Shaping a nanobody against Amanita replication factor A protein 3

This site on replication factor A protein 3 from Amanita mixes charged and polar side chains with a few leucines, spread mostly over strands and loops. A binder has to cover that surface while compensating the polar groups for the water they lose.

Target sequence: MSTEPQHISPRVNSALFPKYQNKIVRLTCKVLAVHGDRATVLASDGGELHVQMSRDHNMGETPYVELIGTVLDPTTLKLLTCLDMKELDMTVVDQAINLMHDPRFAGRFWGAS

Starting nanobody: QVQLVESGGGLVQAGGSLRLSCAASGFSVSEIPIAWYRQAPGKEREWVAAIFPTGGSTKYADSVKGRFTISRDNAKNTVYLQMNSLKPEDTAVYYCYVNDYSKYWGQGTQVTVSA

Co-folded model of the target and the binder:
């Protein structure tokens, strides 16, 4: 009922993790390795991140995914949902993320009044 | 059980160096990220640096980039924080930290940097 968006999780790269601790984010990444209930991923800016998953994890079979999860600390995402992605150009993805977080433009892209 | 024991803290003059160690047990330092945090008197605990298990990539808070280096020795199951060009604002208790489905902290080691 507020005019502000309430349910839009921001897309982030690895450099933004310190700013989003305890927040739900969307992370576009390449899956580098999956070891049981943990994974290593490479964010759009080339930064490594660690993913904690539940025992019933649903990490996709494709190398490119979007993860929705909670930032536990500057290194780690707790996975909520994994969406398989088609082939991606991570340079273009990272440029879009950086534009969305640029102070000159950030409010305009999210539709904030 | 997971245990983290920090050592190497002390009193040092500004511009000096110290190396902190974090000896880990109950898990391998090669399997999960390990981080250093610090807490100055009257302030919130703040993240300082981390090292990742695969590939050994590292990440630093802006306030310490270029001065601090995190590393690990898998054979000793130990992580190090090399702190160079120390400043009085680096004065804090330094904690080793992991998240292995719970948060685990060491007891901390005091670093005091005098002017």
């Amino acid at each position: 009922m507020s005019t502000e968006p309430q349910h839009i999780s921001p897309r982030v790269n690895s450099a933004l993790f310190p700013k989003y601790q305890n927040k739900i984010v969307r992370l576009t990444c390449k899956v580098l390795a999956v070891h049981g209930d943990r994974a290593t991923v490479l964010a759009s800016d080339g930064g490594e991140l660690h993913v904690q998953m539940s025992r019933d994890h649903n990490m996709g079979e494709t190398p490119y995914v979007e993860l929705i999860g909670t930032v536990l600390d500057p290194t780690t995402l707790k996975l909520l949902t994994c969406l398989d992605m088609k082939e991606l150009d991570m340079t273009v993805v990272d440029q879009a993320i950086n534009l969305m977080h640029d102070p000159r433009f950030a409010g305009r892209f999210w539709g904030a009044s | 059980q997971v245990q983290l024991v920090e050592s190497g803290g002390g009193l040092v003059q500004a511009g000096g160096s110290l190396r902190l160690s974090c000896a880990a047990s109950g898990f391998s330092v090669s399997e999960i990220p390990i981080a250093w945090y610090r807490q100055a008197p009257g302030k919130e605990r703040e993240w300082v640096a981390a090292i990742f298990p695969t590939g050994g990539s590292t990440k630093y808070a802006d306030s310490v980039k270029g001065r601090f280096t995190i590393s690990r020795d898998n054979a000793k199951n130990t992580v190090y924080l090399q702190m160079n060009s120390l400043k009085p604002e680096d004065t804090a208790v330094y904690y080793c930290y992991v998240n292995d489905y719970s948060k685990y902290w060491g007891q901390g080691t005091q670093v005091t940097v005098s002017a």

All structures and outcomes here come from comparing computed models, not from measurements. Residues are numbered sequentially along each chain, rather than by an antibody scheme. Each round mutates the reference, meaning the best nanobody so far.

1. Q: What does Pro33Ser do to the interaction with the target? A: It is predicted to loosen it greatly. In CDR1, Pro33 rests against target His50 and Thr75, while the serine variant cannot be placed reliably. Proline's rigid, nonpolar ring may supply both fit and loop shape.

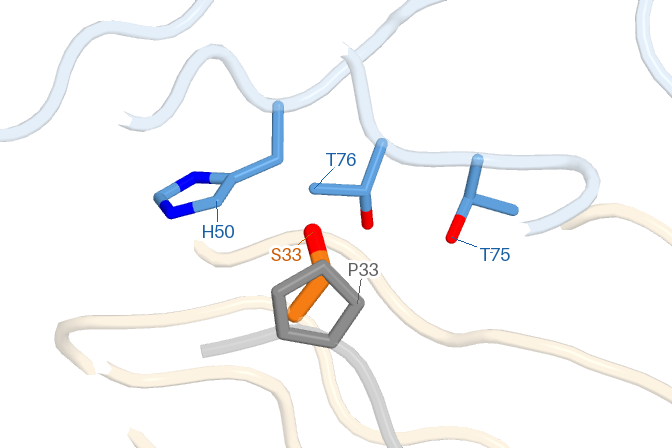
Pro33Ser near target His50, Thr75 and Thr76, with the old side chain gray, the new one orange and target residues blue. In every panel, a dashed line is a polar contact in that particular model; the text goes by what most predictions agree on, which may be fewer bonds.

2. Q: With Glu31Asp/Asp100Tyr, does the binder hold on any differently? A: Yes, its predicted hold weakens. Glu31 in CDR1 only grazes target His50, whereas Asp100 in CDR3 forms a salt bridge with target Arg38. The variant has no dependable binding geometry, and neither mutation can be blamed alone.

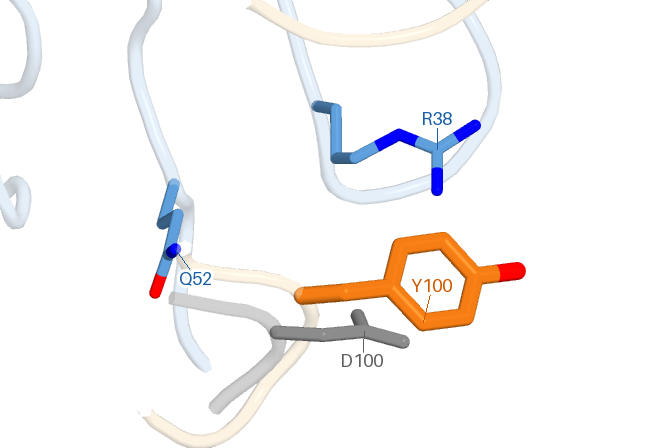
Asp100Tyr beside target Arg38 and Gln52.

3. Q: Would you keep Ala50Leu or drop it? A: Drop it; predicted binding suffers badly. Ala50 in CDR2 just reaches target Thr75, and with leucine the complex becomes uncertain. There may be no room for a larger side chain.

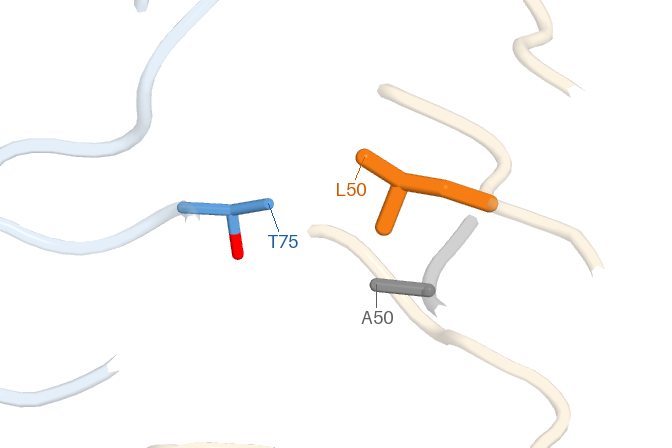
Ala50Leu next to target Thr75.

4. Q: What does Phe52Leu do to the interaction? A: It tightens the modelled interaction and becomes the reference. Like phenylalanine, this CDR2 leucine lies against target Glu48, Leu49 and Thr75, perhaps fitting more comfortably. Binder Lys59 shifts its hydrogen bonding from the backbone of target Ser14 and Pro74 to that of Glu48, while binder Ser57 trades its Glu48 hydrogen bond for packing.

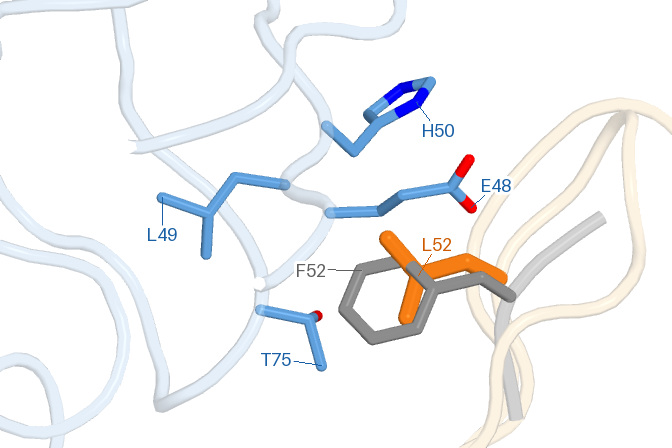
Phe52Leu among target Glu48, Leu49, His50 and Thr75.

5. Q: Does Leu52Ile/Thr54Ser change the binder's hold? A: Yes, it is predicted to lose some grip. Isoleucine misses target Leu49, and binder Lys59 loses its backbone bond to target Glu48. Position 54 stays marginal, so isoleucine's earlier branching is a plausible but unisolated cause.

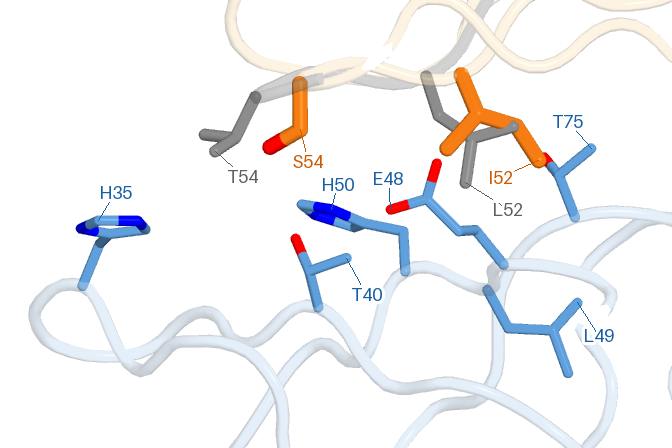
Leu52Ile/Thr54Ser with target Thr40, Glu48, Leu49 and Thr75.

6. Q: Should Tyr97Lys/Asn99Trp stay or go? A: It goes; computed binding falls sharply. In CDR3, Tyr97 skims target Asp73, and the backbone of Asn99 hydrogen-bonds to target Gln52. No trustworthy arrangement emerges for the variant, possibly because the added charge or bulk disturbs the loop.

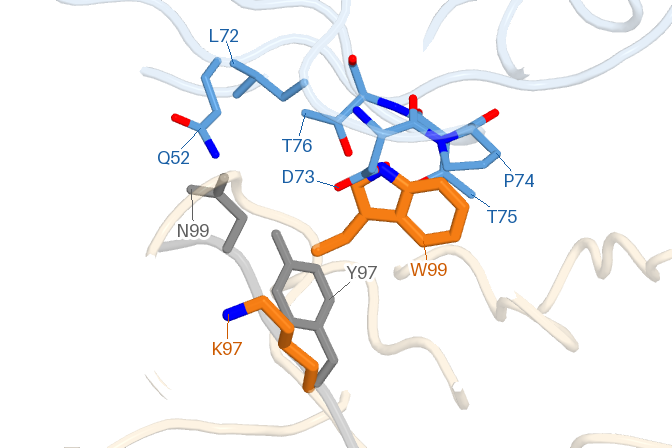
Tyr97Lys/Asn99Trp laid onto the earlier design's pose, near target Gln52 and Asp73.

7. Q: How does Ala50Val/Tyr101Trp affect the interaction? A: It loosens it severely in the prediction, leaving the binder's placement unresolved. Ala50 sits by target Thr75, while Tyr101 in CDR3 meets target Gln52 and hydrogen-bonds to Asp37 and the Met53 backbone. Both replacements are larger, and either could crowd the interface.

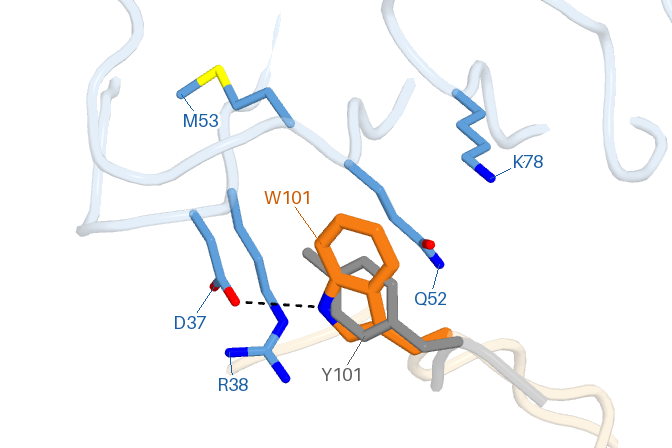
Tyr101Trp near target Asp37, Arg38, Gln52 and Met53.

8. Q: If we swap in Thr54Tyr/Gly55Tyr, does the hold change? A: Yes, the modelled binder holds on better, and both mutations carry forward. These CDR2 positions previously offered little contact. Now Tyr54 leans on target His35, and Tyr55 covers target Leu32, Thr40 and Glu48, so the pair probably helps by broadening the interface.

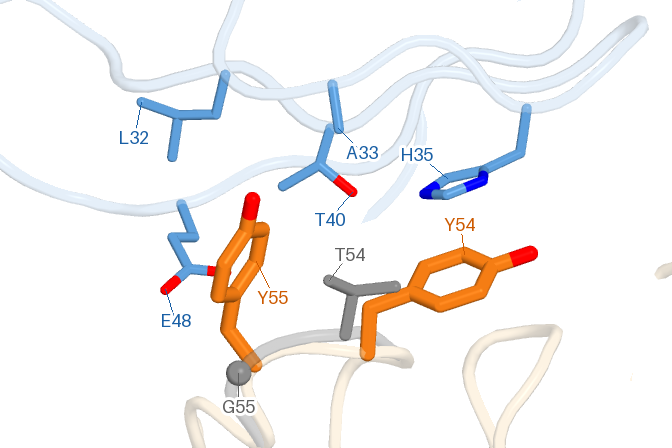
Thr54Tyr/Gly55Tyr with target Leu32, His35, Thr40 and Glu48.

9. Q: Would you keep Tyr54Arg/Tyr97Phe? A: No, predicted binding suffers. Arg54 retains contact with target His35 and adds a hydrogen bond to it, while Phe97 brushes target Asp73 as tyrosine does. The contacts do not explain the decline.

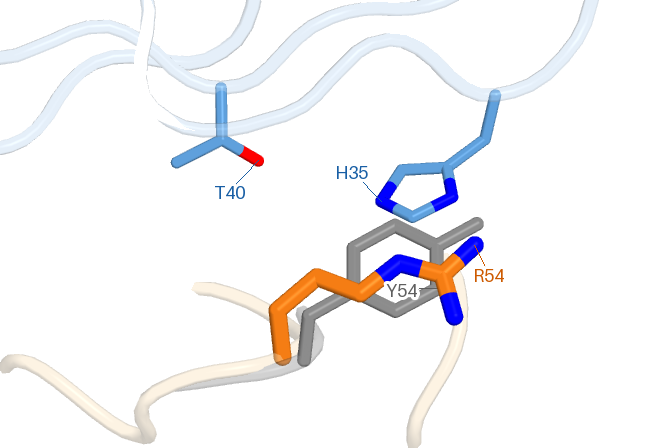
Tyr54Arg beside target His35 and Thr40.

10. Q: What does Tyr97Ala/Asp100Tyr do to the interaction? A: Nothing notable is predicted, and the reference stands. Position 100 gives up its salt bridge to target Arg38, and position 97 its faint contact with target Asp73. Binder Asn99 gains a hydrogen bond to that aspartate, which may compensate.

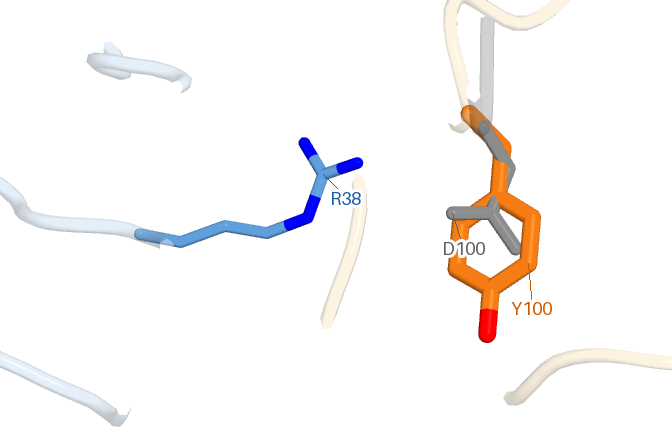
Asp100Tyr next to target Arg38.

11. Q: Does the binder hold differently with Ile32Tyr/Tyr101Phe? A: Yes, its predicted hold improves, making this the reference. Tyr32 in CDR1 preserves packing on target Arg38 and adds a hydrogen bond to it. Phe101 cannot hydrogen-bond to target Asp37 as tyrosine did, but lies across Asp37, Arg38 and Gln52. Together they apparently outweigh the loss of binder Asp100's salt bridge.

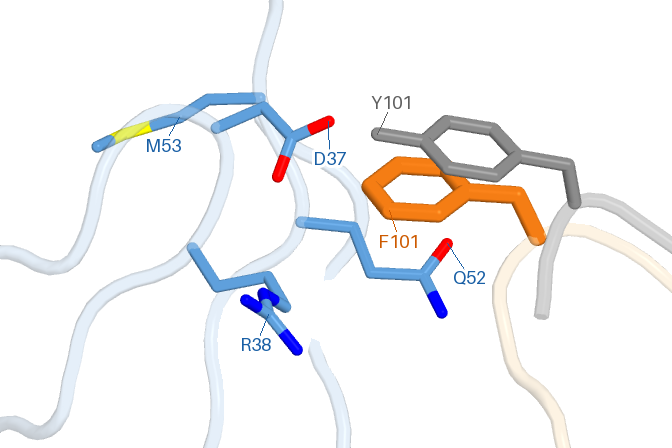
Tyr101Phe among target Asp37, Arg38, Gln52 and Met53.

12. Q: Is Lys59Arg/Phe101Asp one to keep or drop? A: Drop it; modelled binding weakens. Arg59 bonds to the backbone of target Ser14 and Pro74 instead of Glu48. Asp101 forms a salt bridge with target Arg38 but sits near the negative Asp37. Repulsion and lost ring packing may contribute, as may binder Asn99's lost hydrogen bond to target Gln52.

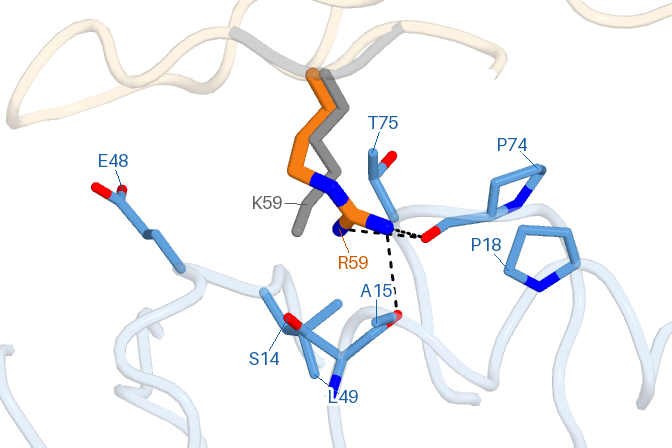
Lys59Arg with target Ser14, Glu48, Pro74 and Thr75.

13. Q: What happens to the interaction with Pro53Phe/Tyr55His? A: It is predicted to loosen greatly. Phe53 presses on target His50, which proline hardly reaches, but His55 exchanges tyrosine's broad packing for a backbone hydrogen bond to target Glu48. Binder Tyr54 also moves off target His35, suggesting an unfavorable rearrangement of CDR2.

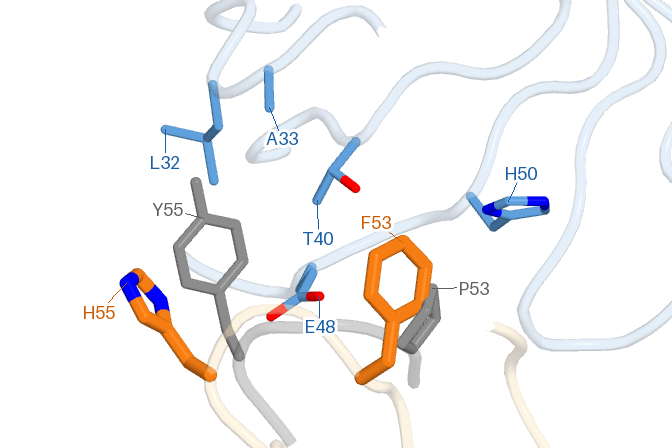
Pro53Phe/Tyr55His near target Leu32, Thr40, Glu48 and His50.

14. Q: Does swapping in Pro33Asp/Phe101Arg alter the hold? A: Yes, the computed hold is far weaker, with no credible placement. Charged groups replace the rings that meet target His50 and Thr75 on one side, and Asp37, Arg38 and Gln52 on the other. Burying either charge may be costly.

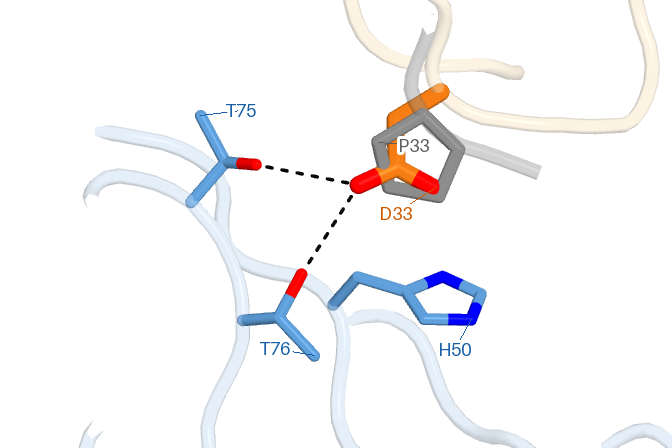
Pro33Asp beside target His50, Thr75 and Thr76.

15. Q: Would you keep or drop Ser57His/Lys59His? A: Drop it; binding is expected to suffer. Both histidines still hydrogen-bond to target Glu48, and His59 adds contact with target Gly47. Binder Tyr54 takes over target Thr40 from binder Tyr55. These contacts offer no clear reason for the loss.

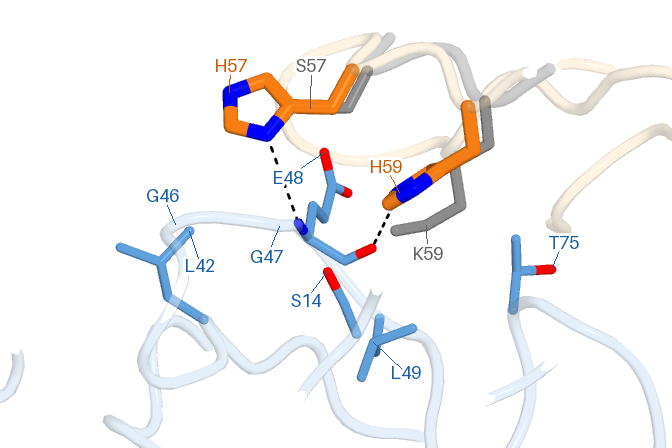
Ser57His/Lys59His with target Gly47, Glu48 and Thr75.

16. Q: What does Tyr55Arg do to the interaction? A: The predicted interaction holds about level, and the reference keeps tyrosine. A salt bridge to target Glu48 replaces packing on Leu32, Thr40 and Glu48, apparently an even trade.

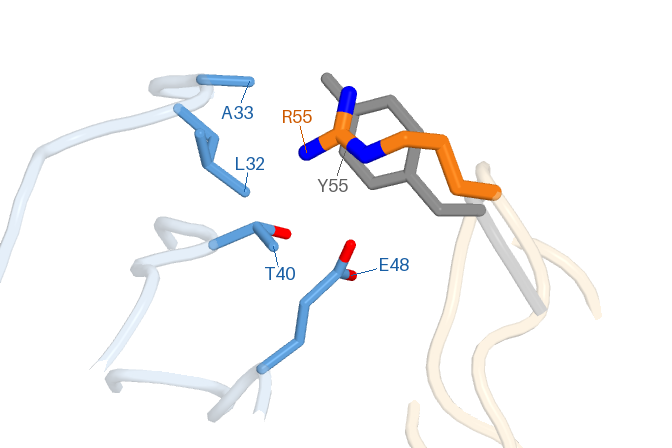
Tyr55Arg near target Leu32, Thr40 and Glu48.

17. Q: With Leu52Tyr/Tyr97Phe, is the grip any different? A: Yes, it slackens in the model. Tyr52 adds contact with target His50 and bonds to the Glu48 backbone, which binder Lys59 leaves. Binder Tyr55 loses target Leu32 and Glu48, while position 97 stays peripheral. The larger ring at 52 may displace its neighbors.

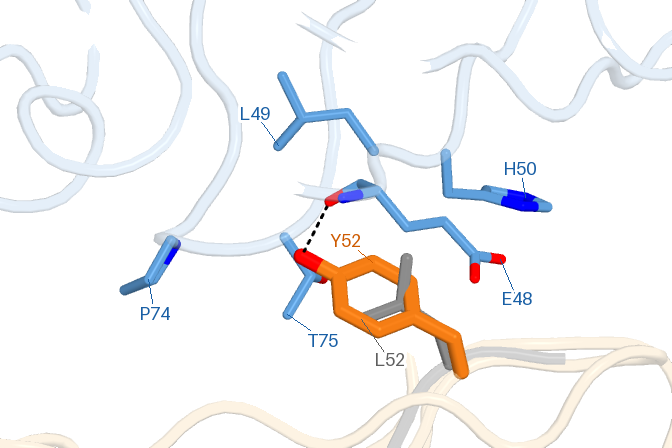
Leu52Tyr among target Glu48, Leu49, His50 and Thr75.

18. Q: Should Pro33Ile be kept? A: No, predicted binding deteriorates sharply. Proline's fit against target His50 and Thr75 gives way to an uncertain complex, suggesting that nonpolar character alone cannot replace its shape.

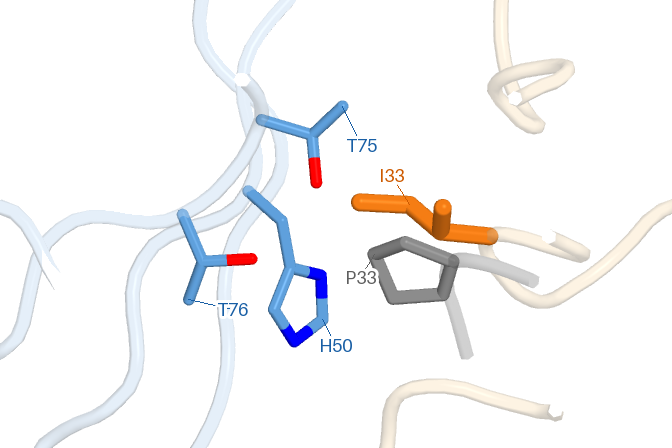
Pro33Ile next to target His50, Thr75 and Thr76.

The best design carries Ile32Tyr/Phe52Leu/Thr54Tyr/Gly55Tyr/Tyr101Phe, from rounds 4, 8 and 11. Its interface is confidently modelled, and it is predicted to bind far better than the start.

Final sequence: QVQLVESGGGLVQAGGSLRLSCAASGFSVSEYPIAWYRQAPGKEREWVAAILPYYGSTKYADSVKGRFTISRDNAKNTVYLQMNSLKPEDTAVYYCYVNDFSKYWGQGTQVTVSA

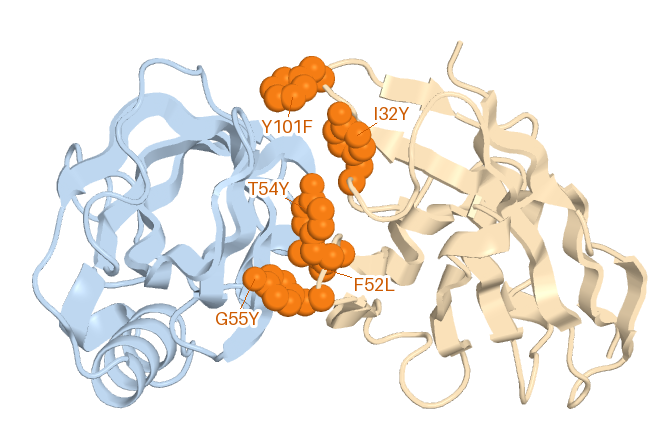
The final complex, with the target pale blue, the binder pale orange and side chains that differ from the start as orange spheres.

Against this target, the predictions favor a compact center flanked by aromatic rings. At the center, binder Pro33 meets target His50 and Thr75, and binder Leu52 fits target Glu48, Leu49 and Thr75. On one flank, binder Tyr54 and Tyr55 cover target His35, Leu32, Thr40 and Glu48, although arginine serves about equally at 55. On the other, binder Tyr32 and Phe101 pack around target Arg38. These rings arrived in pairs, so their individual contributions are uncertain. Polar support comes from binder Ser57 and Lys59 bonding to target Glu48, and binder Asn99 to target Gln52.

The predictions disfavor replacing binder Pro33, enlarging Ala50 or placing an aromatic ring at 52. Paired mutations also caution, less directly, against charge at 101, bulk at 53 or 99, and histidines at 57 and 59. Extra hydrogen bonds or salt bridges do not by themselves ensure better predicted binding, and the fit of neighboring side chains appears to matter as well.